# Side-chain replacements in a nanobody against peptidyl-tRNA hydrolase

The target is peptidyl-tRNA hydrolase: MEDLQFKQALVVRLDLKMGRGKIAVQCSHAAVAAAEEARTGHYPWWKGWINEGQRKVALKVPTFGELAKLEKAARALRLPVYLVRDMGLTQVPPGSPTCLGIGPAPAASLDSLTGDLSLL

The starting binder is a 121-residue nanobody: EVQLVESGGGTVQPGGSLRLSCEVSGTNFRIRGVGWDRQAPGKQRELVATIFDSGYTRYADSVKGRFAISRDKDKNTVYLEMNNLKPEDTAVYYCDVIWRDLVTKSLDQSWGQGTQVTVSS

A model of the two together, with the target as the first chain:
Amino acid sequence: MEDLQFKQALVVRLDLKMGRGKIAVQCSHAAVAAAEEARTGHYPWWKGWINEGQRKVALKVPTFGELAKLEKAARALRLPVYLVRDMGLTQVPPGSPTCLGIGPAPAASLDSLTGDLSLL
Amino acid sequence: EVQLVESGGGTVQPGGSLRLSCEVSGTNFRIRGVGWDRQAPGKQRELVATIFDSGYTRYADSVKGRFAISRDKDKNTVYLEMNNLKPEDTAVYYCDVIWRDLVTKSLDQSWGQGTQVTVSS
Repeated sequence: MEDLQFKQALVVRLDLKMGRGKIAVQCSHAAVAAAEEARTGHYPWWKGWINEGQRKVALKVPTFGELAKLEKAARALRLPVYLVRDMGLTQVPPGSPTCLGIGPAPAASLDSLTGDLSLL
Repeated sequence: EVQLVESGGGTVQPGGSLRLSCEVSGTNFRIRGVGWDRQAPGKQRELVATIFDSGYTRYADSVKGRFAISRDKDKNTVYLEMNNLKPEDTAVYYCDVIWRDLVTKSLDQSWGQGTQVTVSS
């Protein structure tokens, strides 16, 4: 596992206080959508990740502001990225950002952006 | 905060070479990745090359094999060596730096004013 070349990061904002089931669904959405971005935008990363078993790490940030900074950075460096928005099953406004998927991409490249984040 | 100084642009003949530099300065920061983008008149801004602090590099298909991105960690400087230049490479080239503030731990972005590269006979 520690020798794998690729991974995907799933970053959850804590300030929405989502329950465990909602987090699981939001992260699943982020994983699929970000993986599709990689498949169409950088196939070798996606294929390598699939072949290695689709390693994922779940991470957290305290607020939307930190989630937005990560999204901007990932886009600037042309990493596969997808921001998930909740469509109204919680106490938050419909369309609120909930979770960010980044990658699959080379693990060291993801660590450049997410390596200092805490595990979920 | 960080400051960027871009240099190395200019006018060259087709087939020529240029070396762009992006020098990053400031206090309490660490570069996490650098992208070089370019924008020709009337065109959308496009990625040219990326280098991550891990050393991993990525290139646009249109420049692969002709351009090389590298980093001098001692000087916080990123270089784009451009070889076998073609008229289609004419554009303003921008250095786009992703950096970590070592005090606040925030991940931030800075980019330069751009440097003109012109390839003409």

The site is mostly helical. Target A73, L77 and L113 offer a hydrophobic surface, with W45 and P106 providing further packing. The polar partners include target K69 and S112 in helices, and R78 and D116 in loops. Numbering runs sequentially along each chain, without an antibody scheme.

All structures and binding outcomes here are computed, not measured. Each mutant is made from the reference, the best design so far, and compared with it.

## 1. G33F

Binder G33, in CDR1, only grazes target L77. Next to the reference, G33F is predicted to bind far worse. No reliable pose emerges, so the reason is a guess: there may be too little room for a rigid aromatic ring. Glycine stays.

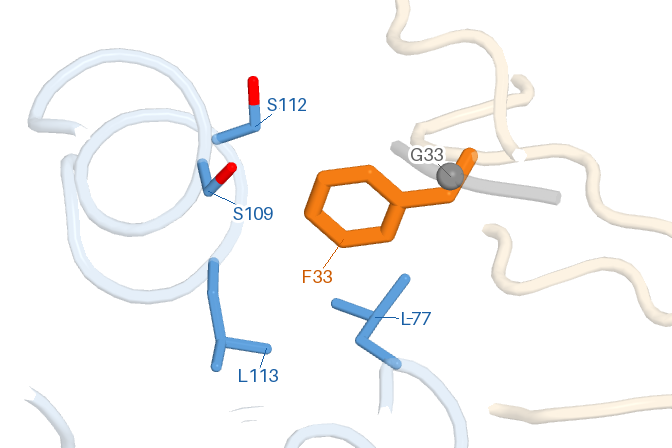
G33F, with the old residue in gray, the new in orange, and target L77, S109, S112 and L113 in blue. In every panel, a dashed line is a polar contact in that particular model; the text goes by what most predictions agree on, which may be fewer bonds.

## 2. R58L

In CDR2, binder R58 hydrogen-bonds to the backbone of target G41 and R78 and rests against H42 and W45. The predicted outcome of R58L is an improvement, and this mutant becomes the reference.

Leucine gives up those hydrogen bonds and packs against target H42, W45 and R78. Binder L47 gains a backbone hydrogen bond to target R78, while binder D37 loses its salt bridge there. A compact hydrophobic residue probably suits the aromatic neighbors, and it removes a positive charge near the target's arginine.

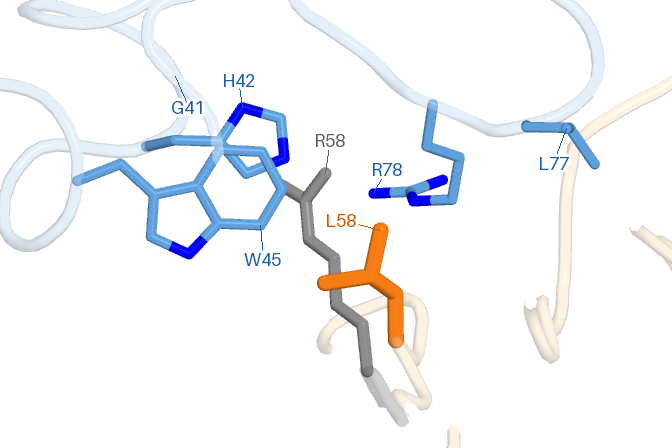
R58L beside target G41, H42, W45 and R78.

## 3. R32H

Binder R32, in CDR1, lies against target S112 and forms a salt bridge with D116. For R32H, computed affinity is far lower, so arginine remains.

Histidine hydrogen-bonds to target S112, but the bridge to D116 disappears, as does the one between binder D108 and target K69. Shorter and mostly neutral, histidine likely leaves the target's aspartate short of positive charge.

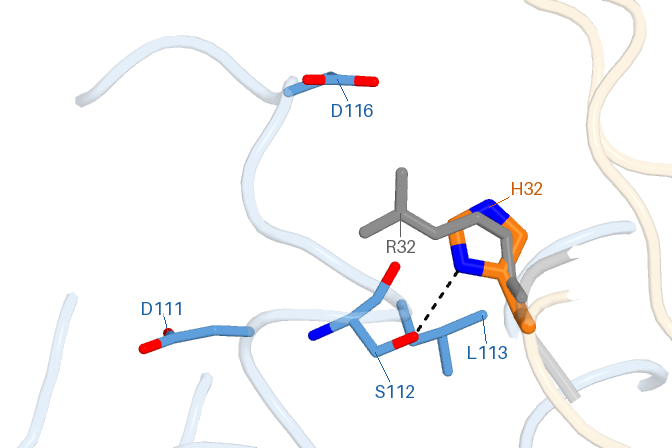
R32H with target D111, S112, L113 and D116.

## 4. F52G and D53L

In CDR2, binder F52 covers target L77, L79 and S109, while binder D53 hydrogen-bonds to target S112. Together, F52G and D53L severely impair predicted binding and are dropped.

The complex cannot be modelled with confidence. Losing the ring plausibly hollows out the interface, but the two replacements cannot be judged separately.

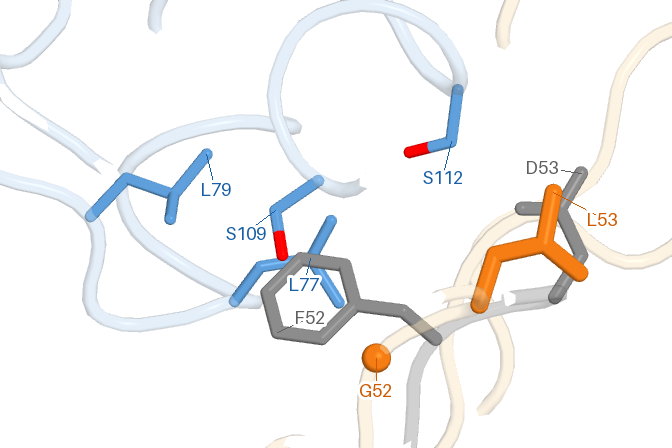
F52G and D53L with target L77, L79, S109 and S112.

## 5. G35E

Binder G35, in CDR1, makes marginal contact with target L77. The prediction is that G35E may well bind less tightly than the reference, which stands.

Both the glutamate and binder D37 form salt bridges with target R78. However, binder L47 loses its hydrogen bond and L58 its packing on that arginine, and binder T50 leaves target L77. The ion pairs apparently do not repay what they displace.

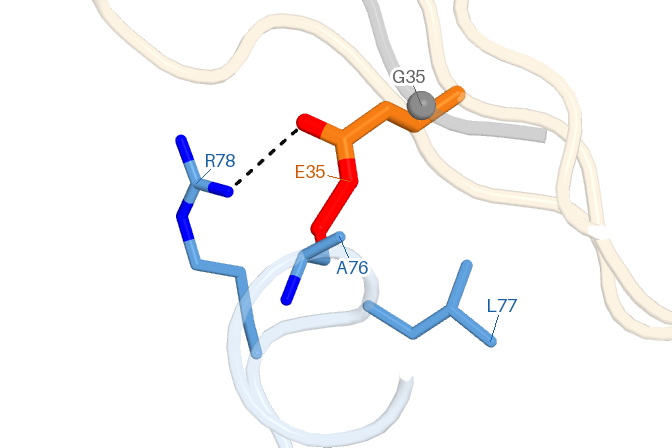
G35E near target A76, L77 and R78.

## 6. Q109H

Binder Q109, in CDR3, brushes target K72 and A76. With Q109H, the nanobody is expected to bind about as tightly, and glutamine is retained.

Histidine settles against target A76, amid gains and losses elsewhere. This looks like a peripheral position, where a little more packing counts for little.

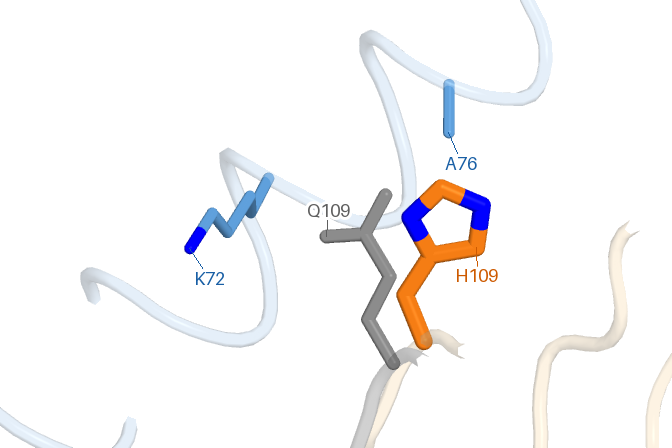
Q109H beside target K72 and A76.

## 7. G33Q

Here glutamine replaces binder G33, which scarcely reaches target L77. Next to the reference, G33Q is predicted to bind about equally well, and it is not adopted.

Glutamine packs against target L77, while binder T50 loses that contact. Its flexibility may let it fit where phenylalanine apparently cannot, though without net benefit.

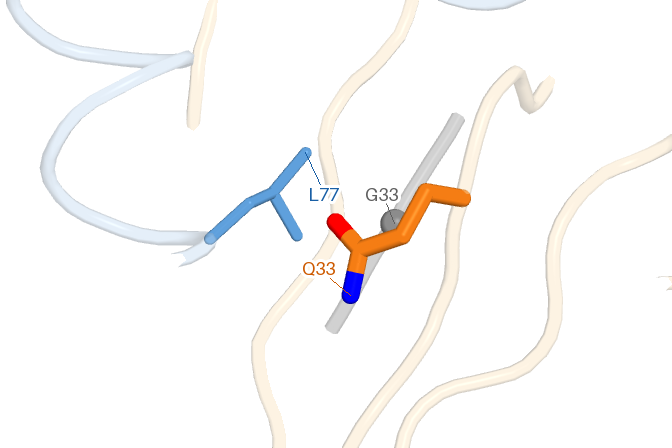
G33Q next to target L77.

## 8. I98Y

Binder I98, in CDR3, sits on target A73, A76 and L77. The modelled outcome of I98Y is a steep decline in binding, so isoleucine stays.

There is no dependable pose to inspect. Two alanines suggest a close approach to the helix, which a long, rigid tyrosine could obstruct.

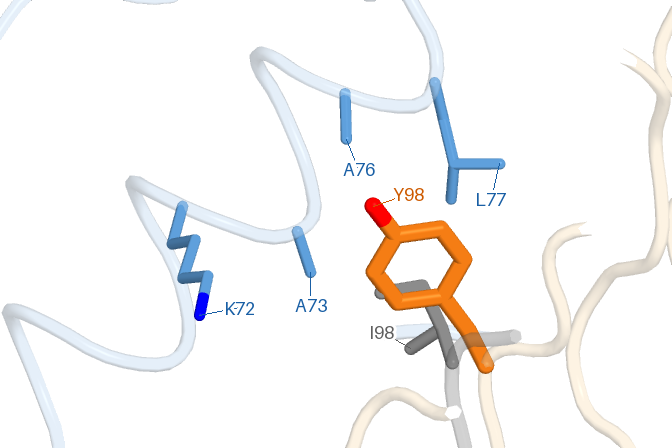
I98Y with target K72, A73, A76 and L77.

## 9. R32I and L58V

Binder R32 contacts target S112 and pairs with D116; binder L58 leans on target H42, W45 and R78. With R32I and L58V together, computed affinity is similar, and neither is carried forward.

Valine keeps leucine's partners, and isoleucine packs against target S112 and L113. Binder R30 now supplies a salt bridge to target D116, which may explain why losing R32 is tolerated here but not in R32H. Binder S106 and D108 also lose their bonds to target K69.

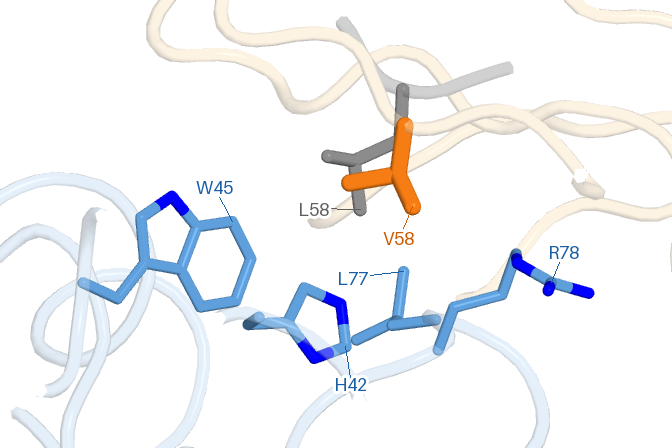
L58V among target H42, W45, L77 and R78.

## 10. G33A

This replacement adds a methyl group to binder G33, at the edge of contact with target L77. G33A improves predicted binding and becomes the reference.

Alanine packs against that leucine, and binder Y56 picks up target A108, though some other contacts lapse. Given the phenylalanine and glutamine mutants, the likely explanation is a small space that a methyl fills cheaply. Alanine may also steady the backbone.

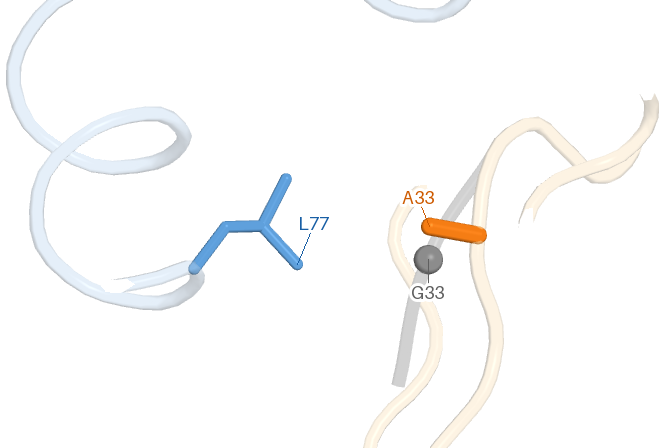
G33A next to target L77.

## 11. L107W

Binder L107, in CDR3, lightly touches target K69, L70, A73 and L113. Taken alone, L107W is predicted to bind far less tightly, and leucine is kept.

Tryptophan packs against target L113, and binder D108 loses its salt bridge with target K69. Mutant 9 tolerates that same loss, so the contacts do not fully explain the drop. The bulky ring may disturb how the loop sits.

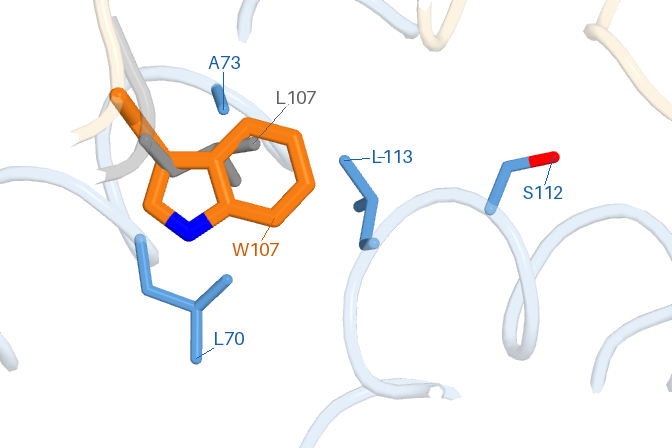
L107W with target L70, A73, S112 and L113.

## 12. S106T

Binder S106, in CDR3, hydrogen-bonds to target K69. With S106T, binding is expected to be about as tight, leaving the reference unchanged.

Threonine trades the hydrogen bond for packing against the same lysine, suggesting that this bond is replaceable.

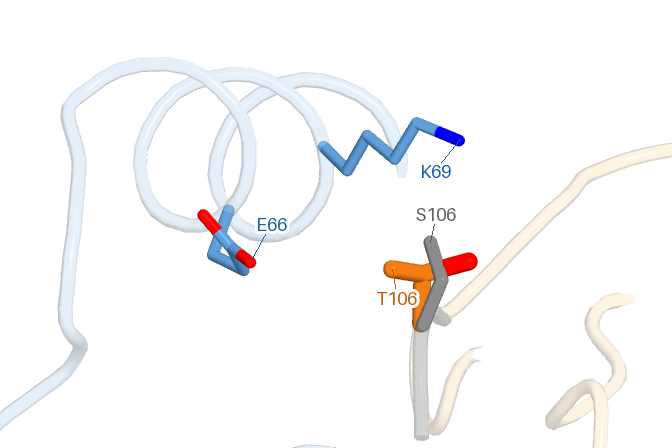
S106T near target E66 and K69.

## 13. R32K and S54N

Binder R32 engages target S112 and D116, whereas binder S54, in CDR2, only skims target A108 and S112. The mutant carrying R32K and S54N is predicted to bind better and becomes the reference.

Lysine preserves the salt bridge to target D116 and adds a hydrogen bond to the backbone of S112. Asparagine hydrogen-bonds to the backbone of target A108, and binder L107 gains packing on target L70. Adding bonds while keeping the charge probably helps, but neither replacement can be credited alone.

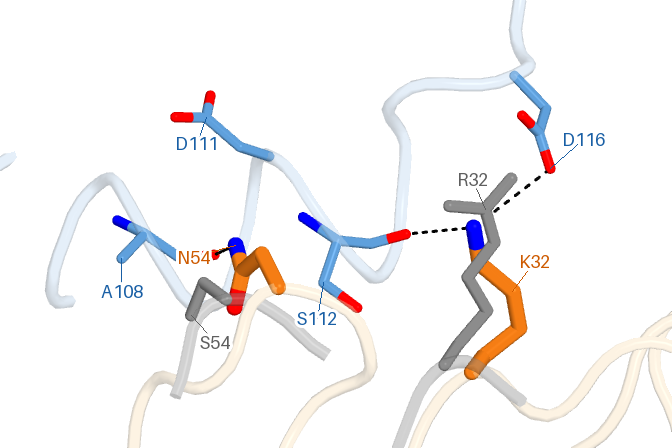
R32K and S54N with target A108, D111, S112 and D116.

## 14. A33G and Y56F

In this reference, binder A33 touches target L77 only lightly, and binder Y56, in CDR2, lies across target P106, A108 and S109. The predicted outcome of A33G with Y56F is a decline, and the pair is discarded.

Phenylalanine keeps tyrosine's contacts, while glycine makes no persistent contact. That points toward the missing methyl, although this mutant alone cannot establish it.

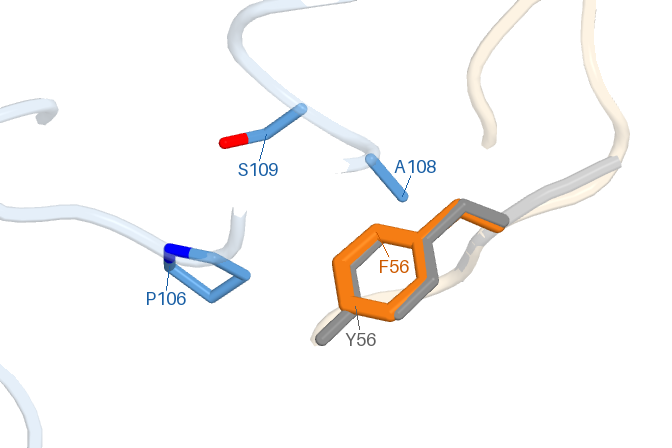
Y56F against target P106, A108 and S109.

## 15. D108E

Binder D108, in CDR3, forms a salt bridge with target K69. For D108E, computed affinity is similar, so aspartate stays.

Glutamate makes the same bridge; presumably the flexible lysine accommodates either length of acid.

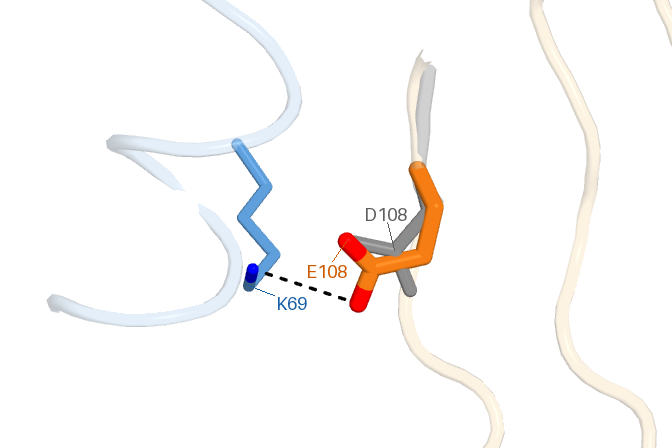
D108E beside target K69.

## 16. Y56F

Binder Y56, resting on target P106, A108 and S109, is now replaced on its own. Y56F leaves predicted binding essentially unmoved, and tyrosine remains.

The ring keeps the same partners, so the hydroxyl appears dispensable. This makes A33G the likely cause of the decline in mutant 14.

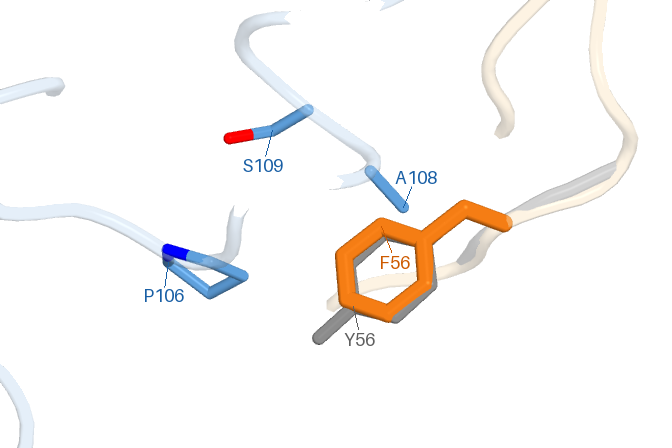
Y56F with target P106, A108 and S109.

## The final design and what the target wants

The best design carries R32K, G33A, S54N and L58 from the R58L replacement: EVQLVESGGGTVQPGGSLRLSCEVSGTNFRIKAVGWDRQAPGKQRELVATIFDNGYTLYADSVKGRFAISRDKDKNTVYLEMNNLKPEDTAVYYCDVIWRDLVTKSLDQSWGQGTQVTVSS

It is predicted to bind far better than the starting nanobody, with a confidently modelled interface.

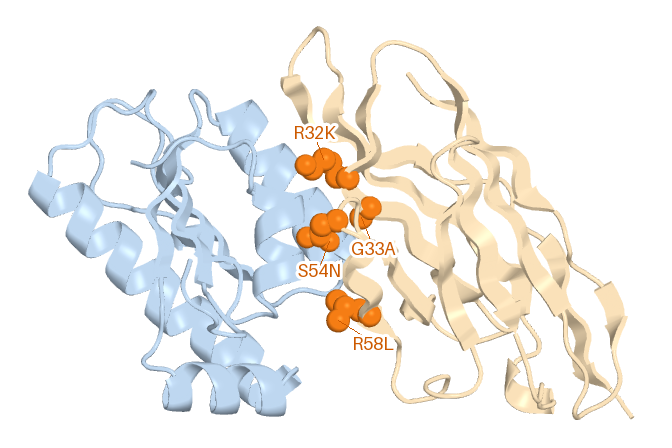
The final complex, with the target in pale blue, the binder in pale orange, and side chains that differ from the start as orange spheres.

The predictions favor a closely fitted hydrophobic center around target L77, with an aromatic ring at binder 52, isoleucine at 98 and a small alanine at 33. They prefer leucine to arginine at binder 58, against target W45. At binder 56, either tyrosine or phenylalanine covers target P106 and A108.

Around that center, they favor positive charge facing target D116, supplied by binder R30, K32 and R100. Lysine at 32 is favored together with N54, which hydrogen-bonds to the target backbone. Binder acids at 37 and 108 meet target R78 and K69, although neither bridge looks indispensable, and binder positions 106 and 109 tolerate modest changes.

The predictions argue against large aromatics at binder 33, 98 and 107, glutamate at 35, removing F52 and D53 together, and losing the charge at 32 unless another residue takes over its salt bridge.